Biochemist: The target is bacterial S-adenosylmethionine decarboxylase proenzyme: MAKKFLGIHVIAELHGCNPEILNNPELITQILLKAAKDAKVTVVDYITKKFEPQGVSAVVVISESHITIHTWPEIEYAALDFYTCGEEDPEKAVREIAKDLGTREMTIFKATRGNINKIKKILKQKRENGEDGKNETRAKQIQVLL

The starting minibinder is: GKIIKVNGYEYEVPDDASEQTIFQLRAFRHIIDLFEYLKKETDSKKLKKLLEFLKEEMEFDLEELIEENGIKKLN

Computed backbone of the complex, before any changes:
């Protein structure tokens, strides 16, 4: 069966989270890395940044995909997203992270990203216009999946 | 159209745009800006390249969202 999309993107708004956890950069990092490990994805690198007076931002890089989080401890809120290349659905990992943050309510949105047929059309038009190198990252992703 | 403001960016979205389209617009813009911010916060050349790649990937998807939904970038 031909693959129609490059990946699955889960975006979540997490409400009623534990503010002590949300304001702890080391614990946020550990929670994201554990979720990546449990999802059996390979972590390439990560960065976490603490803000003053409070709040944490982090990205975990997973080859050509990612987990990101940004926290607002003062309103017990976190914005989280997890994108995977391939057919693996990251929703279970997102729910694991939400549980580890003490989340009481979650709004979740899931979409497939990188429509392969549309990308092929854009790349064909660029070859016909002599612009082949301008979207090399996307072209490389398509060639790997074909 | 409706005016949506995210991190200093302004978009005009058609009045009949779904809540999900507006949600994605805000999220994609936020994630792009987060990648750019964190790219500047590391001294690692490798991580800077990884974050730049992820940012460009999300920018492409944001452009597709804008085009498919008749969204206008105002600034």
């Amino acid at each position: 069966m031909a693959k129609k999309f490059l990946g699955i993107h889960v975006i979540a708004e997490l409400h009623g989270c534990n503010p002590e956890i949300l304001n702890n950069p080391e614990l946020i990092t550990q929670i994201l890395l554990k979720a990546a490990k449990d999802a059996k994805v390979t972590v390439v690198d990560y960065i976490t940044k603490k803000f003053e007076p409070q709040g944490v931002s982090a990205v975990v890089v997973i080859s050509e995909s990612h987990i990101t989080i940004h926290t607002w401890p003062e309103i017990e809120y976190a914005a989280l997203d997890f994108y995977t290349c391939g057919e693996e659905d990251p929703e279970k990992a997102v729910r694991e992270i939400a549980k580890d943050l003490g989340t009481r309510e979650m709004t979740i949105f899931k979409a497939t990203r990188g429509n392969i047929n549309k990308i092929k059309k854009i790349l064909k038009q660029k070859r016909e216009n002599g612009e082949d190198g301008k979207n090399e990252t996307r072209a490389k992703q398509i060639q790997v999946l074909l | 159209g409706k005016i949506i403001k995210v991190n200093g960016y302004e978009y005009e979205v058609p009045d009949d745009a779904s809540e999900q389209t507006i949600f994605q617009l805000r999220a994609f813009r936020h994630i792009i800006d987060l990648f750019e911010y964190l790219k500047k916060e590391t001294d690692s050349k490798k991580l800077k390249k990884l974050l730049e790649f992820l940012k460009e990937e999300m920018e492409f998807d944001l452009e597709e969202l804008i085009e498919e939904n008749g969204i206008k970038k105002l600034n």

Structural biologist: Every structure and binding outcome here is predicted rather than measured.

Biochemist: Quick check on Leu47Phe with Glu64Lys in the binder: gain, loss, or wash?

Structural biologist: A large predicted loss against the starting design, our reference. Phe47 keeps leucine's contacts with target Asp45 and Ile47 and adds Tyr46 and Val61. Binder residue 64, now positive, leaves target Lys118 for Ile122, and binder Glu57 loses its bonds to target Arg138. Crowding or charge repulsion could be responsible.

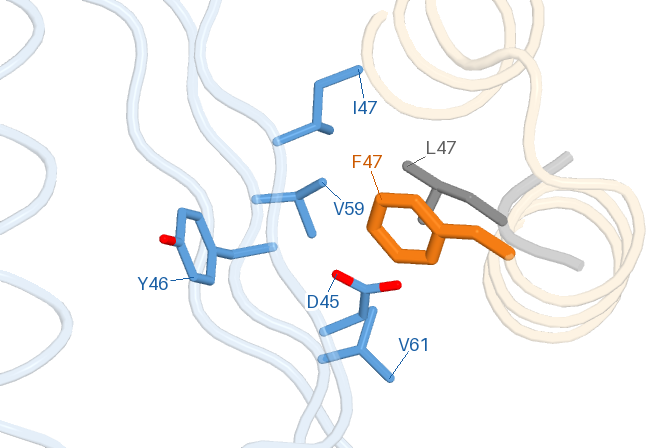
Leu47Phe, with the old side chain gray, the new one orange, and target residues including Asp45, Tyr46, Ile47 and Val61 blue. These views use one predicted model apiece and draw its polar contacts as dashes; a bond that most other predictions lack is treated as absent in the text.

Biochemist: Would Gln20Glu with Phe23Met disrupt binding?

Structural biologist: No, predicted binding looks undisturbed, and the reference stays. Glu20 still rests against target Phe109. Met23 keeps the ring's contacts with target Ile11, Glu13 and Phe109 and adds Ala12 and Thr107, so a flexible nonpolar chain seems an adequate substitute.

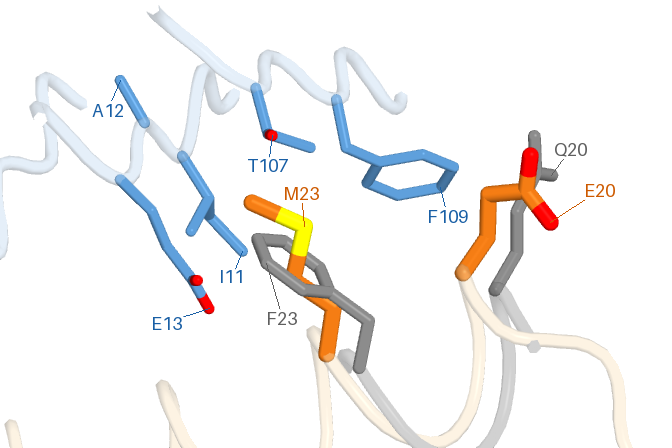
Phe23Met and Gln20Glu with target Ile11, Glu13, Thr107 and Phe109.

Biochemist: Suppose Leu38Phe and Leu54Phe are present. Is this a poorer binder?

Structural biologist: Yes, it is predicted to be far poorer. Phe38 adds target Thr48, Lys49 and Ser57 to its contacts around Ile47 and Val59, while Phe54 adds target His66. But binder Leu51 loses target Val59, and binder Phe53 loses target Glu64. The larger rings may lift their neighbors off the surface.

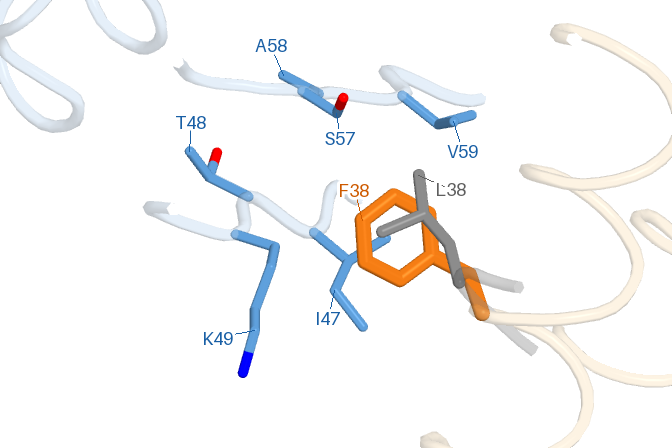
Leu38Phe with target Ile47, Lys49, Ser57 and Val59.

Biochemist: How would binding shift with Leu47Asn and Leu50Glu?

Structural biologist: It is expected to weaken sharply. In the reference, Leu47 lies against target Asp45 and Ile47, and Leu50 against target Val61. Polar replacements probably cover this largely nonpolar patch badly, though the variant has no reliable modelled placement to inspect.

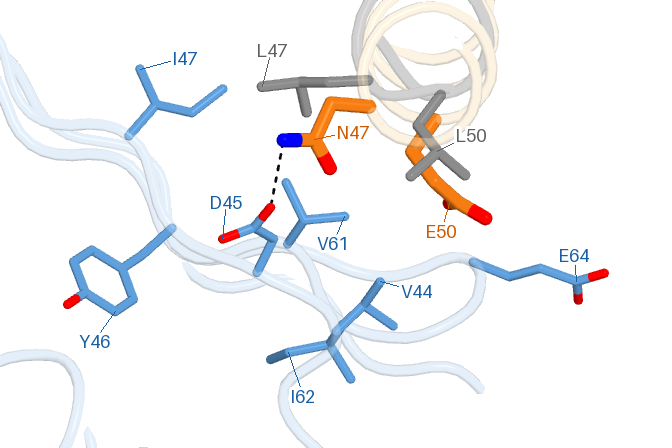
Leu47Asn and Leu50Glu with target Asp45, Ile47 and Val61.

Biochemist: Ala27Gly with Phe35Tyr: gain, loss, or wash?

Structural biologist: A large computed loss, with the binding geometry left uncertain. Ala27 normally touches target Ile11, and Phe35 meets target Val59, His66 and Thr68. Glycine may loosen the first helix, or tyrosine may bury a hydroxyl without a partner.

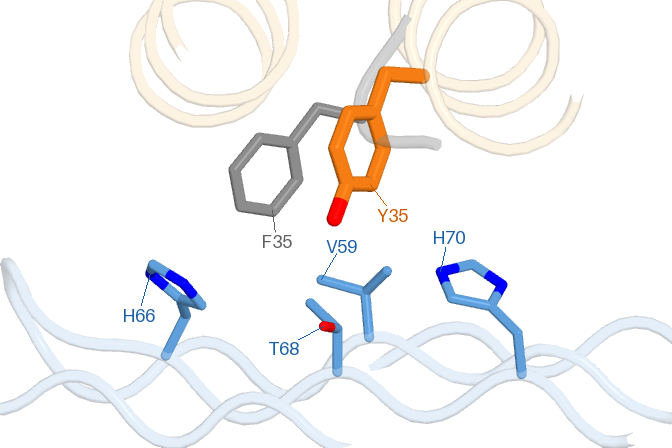
Phe35Tyr with target Val59, His66, Thr68 and His70.

Biochemist: Would Leu50Gln with Phe60Ile disrupt binding?

Structural biologist: No, modelled binding is about the same, so the reference holds. Gln50 still touches target Val61. Ile60 keeps target Arg138 but gives up Ile119 and Ile122, suggesting that those ring contacts are dispensable.

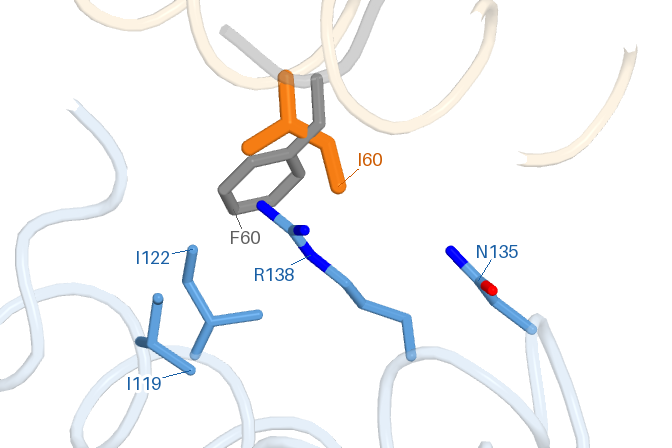
Phe60Ile with target Ile119, Ile122 and Arg138.

Biochemist: Suppose the binder carries Leu51Gln and Glu56Gln. Does it bind less well?

Structural biologist: Yes, far less well in the prediction, which yields no trustworthy arrangement of the complex. Leu51 normally sits against target Val59, whereas Glu56 has no consistent partner on the target. Losing the nonpolar leucine is the likelier cause, but the pair leaves that unproven.

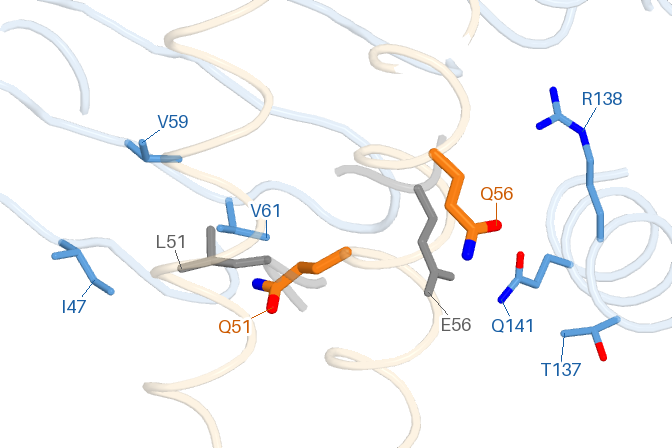
Leu51Gln and Glu56Gln with target Ile47, Val59, Val61 and Arg138.

Biochemist: How would binding shift if the binder took on Leu34Ile and Leu51Trp?

Structural biologist: It is predicted to weaken greatly, and the new contacts are unclear. Leu34 only grazes target Ser57, Thr68 and Ile69. Isoleucine's branch near the backbone may suit that helix less well, while tryptophan may be too large for Leu51's place beside target Val59.

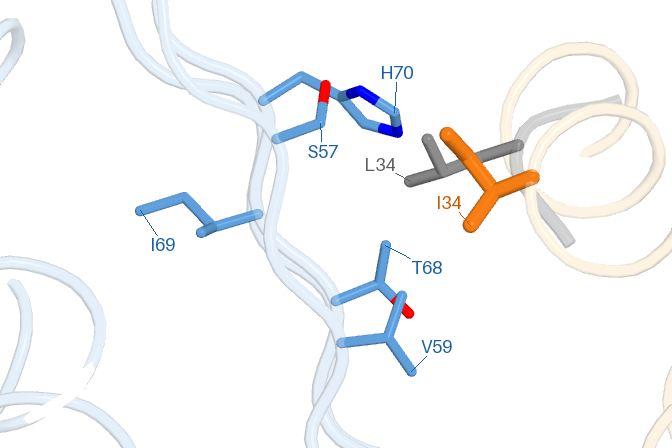
Leu34Ile with target Ser57, Thr68, Ile69 and His70.

Biochemist: Quick check on Ile31Lys with Glu64Met: gain, loss, or wash?

Structural biologist: A large predicted loss. Where Ile31 simply touches target Asp81, Lys31 forms a salt bridge to it and hydrogen bonds to target His9 and His66. These may not repay the cost of stripping water from a charge. Met64 also loses glutamate's contact with target Lys118, so either edit could matter.

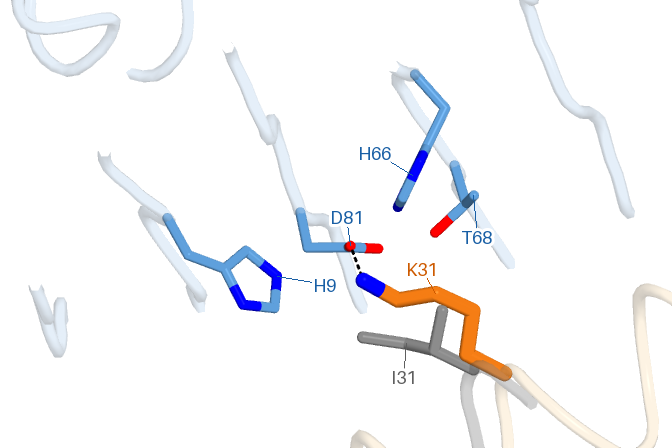
Ile31Lys with target His9, His66, Thr68 and Asp81.

Biochemist: Would Leu34Glu with Met58Trp disrupt binding?

Structural biologist: Yes, predicted binding is badly disrupted. Glu34 gains hydrogen bonds to target Ser57 and His70, and Trp58 adds target His66 to methionine's His9 and Arg113. Meanwhile, binder Leu54 loses target Ser65, and binder Glu57 loses its hydrogen bonds. A partly buried charge or a bulky ring may cost more than the new contacts return.

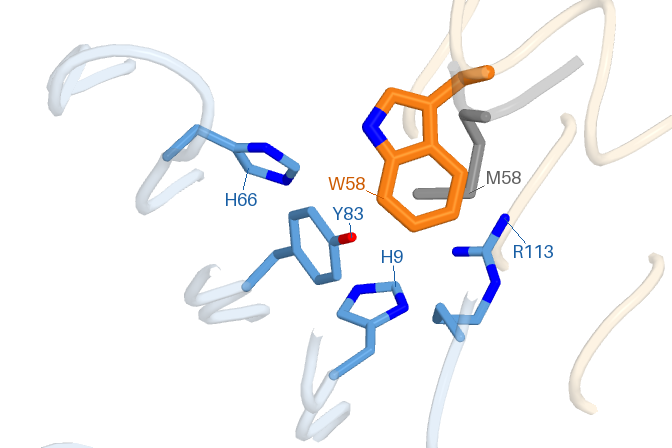
Met58Trp with target His9, His66, Tyr83 and Arg113.

Biochemist: Suppose Glu41Gln and Glu57Gln are present. Is the binder poorer?

Structural biologist: No, it is computed to be about as good, and the reference is unchanged. Gln41 still touches target Lys49, and Gln57 keeps the hydrogen bond to target Gln141. The salt bridges to target Lys49 and Arg138 both disappear, so they seem to contribute little.

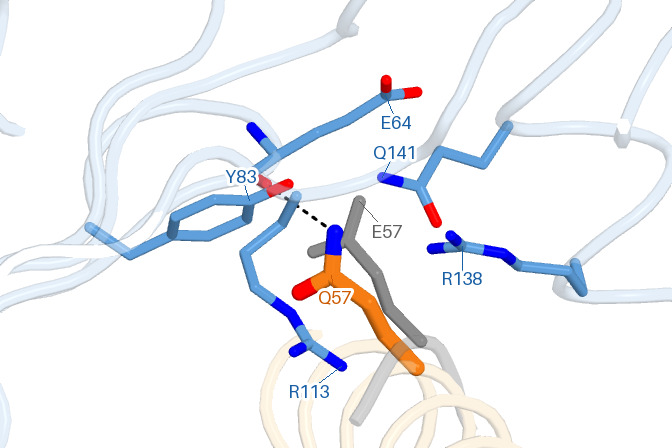
Glu57Gln with target Arg113, Arg138 and Gln141.

Biochemist: How would binding respond to Leu47Arg and Leu54Met?

Structural biologist: It is expected to become much weaker. Arg47 keeps leucine's contacts and adds a salt bridge to target Asp45. Met54 stays on target Val61 but trades Glu64 and Ser65 for His66, and binder Leu51 moves from target Val59 to Ile47. Disturbed packing along the second helix may outweigh the new charge pair.

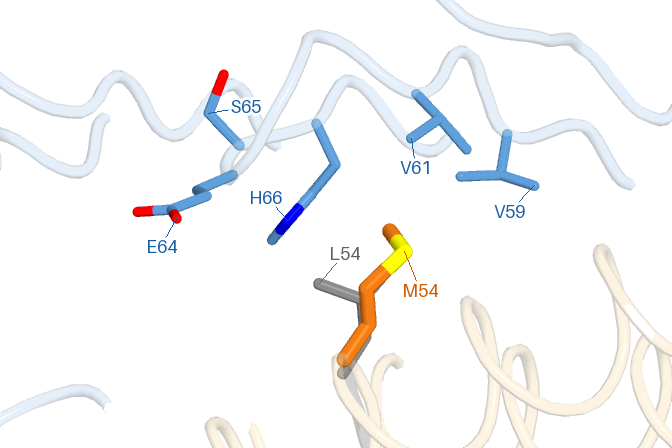
Leu54Met with target Val61, Glu64, Ser65 and His66.

Biochemist: Phe28Met with Phe35His: gain, loss, or wash?

Structural biologist: A large predicted loss, without a dependable model of the complex. Methionine removes the ring beside target His9, and histidine puts a polar ring where Phe35 meets target Val59. As with tyrosine, polarity at binder position 35 is a suspect, though neither edit appears alone.

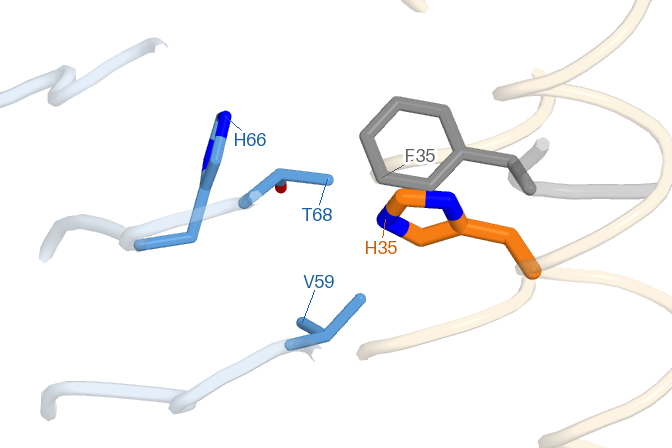
Phe35His with target Val59, His66 and Thr68.

Biochemist: Would Phe23Leu with Gln24Asn disrupt binding?

Structural biologist: Yes, severely, according to the prediction. Leu23 keeps target Glu13 and Phe109 but loses Ile11, and the shorter Asn24 only brushes target Phe109, which Gln24 lies against. Farther away, binder Glu57 loses its hydrogen bonds. Asparagine's poor fit in helices may contribute, but the contacts do not single out a cause.

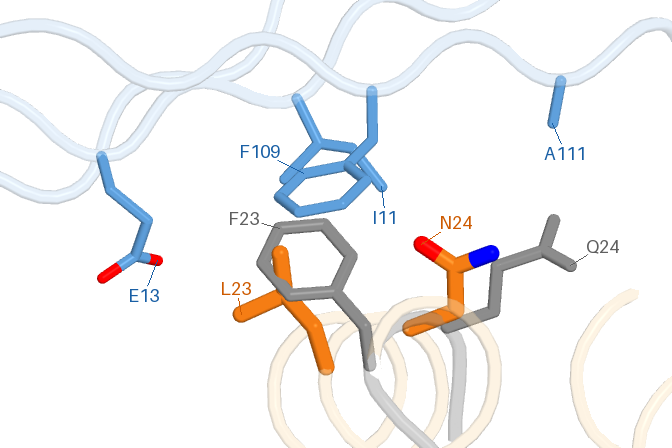
Phe23Leu and Gln24Asn with target Ile11, Glu13 and Phe109.

Biochemist: Suppose Phe35Leu and Glu57Lys are present. Is this a poorer binder?

Structural biologist: No, it is predicted to be better, and it becomes the reference. Leu35 keeps target Val59 while releasing His66 and Thr68. Lys57 leaves target Arg138, hydrogen bonds to the backbone of target Glu64, and lies against target Tyr83 and Gln141. Binder Leu34 also settles against target Ser57, and binder Phe28 against target Ile11. A smaller nonpolar residue may let the helix seat better, and lysine can donate a hydrogen bond where glutamate cannot. Either edit could supply the gain.

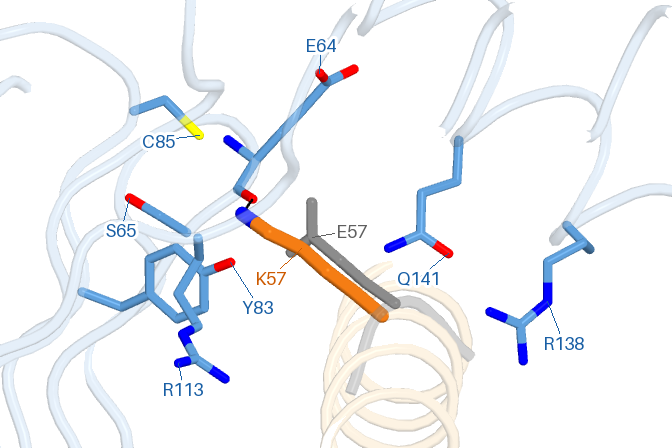
Glu57Lys with target Glu64, Tyr83, Arg138 and Gln141.

Biochemist: How would binding shift if this reference took on Phe23Val and Phe28Tyr?

Structural biologist: It is predicted to strengthen, so both edits carry forward. Val23 keeps only target Phe109, dropping Ile11 and Glu13. Tyr28 keeps target His9 and Ile11 but loses Arg113. Nearby, binder Glu19 now touches target Phe109, and binder Gln20 hydrogen bonds to the backbone of target Lys110. The smaller valine may let this end of the helix approach, although its effect cannot be separated from tyrosine's.

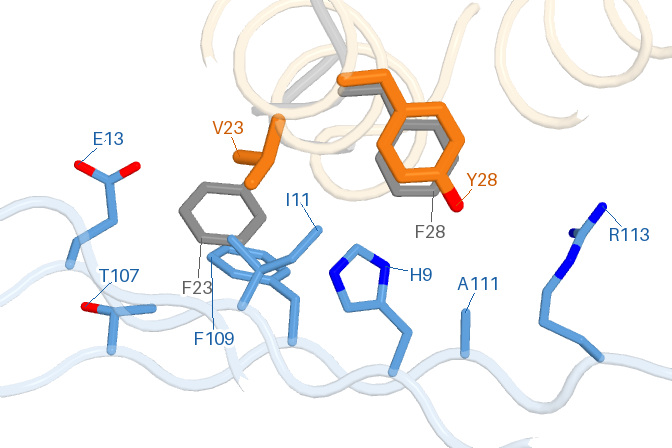
Phe23Val and Phe28Tyr with target His9, Ile11, Phe109 and Arg113.

Biochemist: Which design is best overall?

Structural biologist: The predictions favor the one carrying Phe23Val, Phe28Tyr, Phe35Leu and Glu57Lys: GKIIKVNGYEYEVPDDASEQTIVQLRAYRHIIDLLEYLKKETDSKKLKKLLEFLKEKMEFDLEELIEENGIKKLN

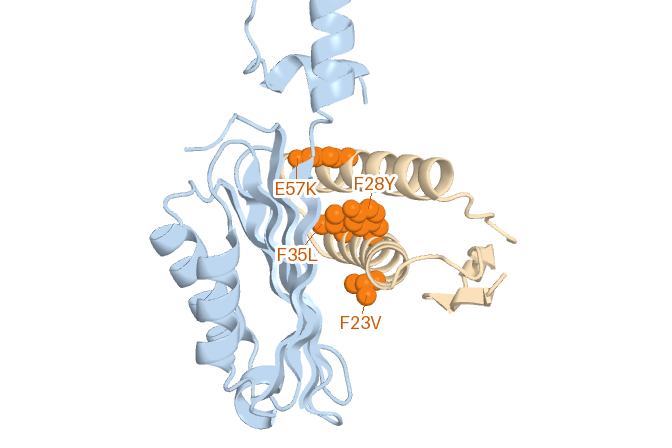
The whole final complex, with the target pale blue, the binder pale orange, and side chains that differ from the start as orange spheres.

Biochemist: What does this target want from a binder?

Structural biologist: The predictions favor two helices laying mostly nonpolar side chains across the target's strands. Binder leucines 35, 38, 47, 51 and 54 cover target Ile47, Val59 and Val61, with binder Ile31, Leu34 and Met58 alongside. Binder Val23 and Ala27 offer small side chains to target Phe109 and Ile11, and an aromatic ring at binder position 28 meets target His9 and Ile11. The favored design also reaches the target backbone with hydrogen bonds from Gln20 and Lys57, and pairs binder Asp61 and Glu64 with target Arg113. Binder positions 41, 50 and 60 appear more forgiving.

Because the edits come in pairs, rules for single positions remain inferences. Still, the predictions disfavor variants with large rings at binder positions 38, 47, 51, 54 or 58, or with polar or charged groups at 31, 34, 35, 47 or 51, even when they add contacts. They favor a snug nonpolar center with polar bonds around it.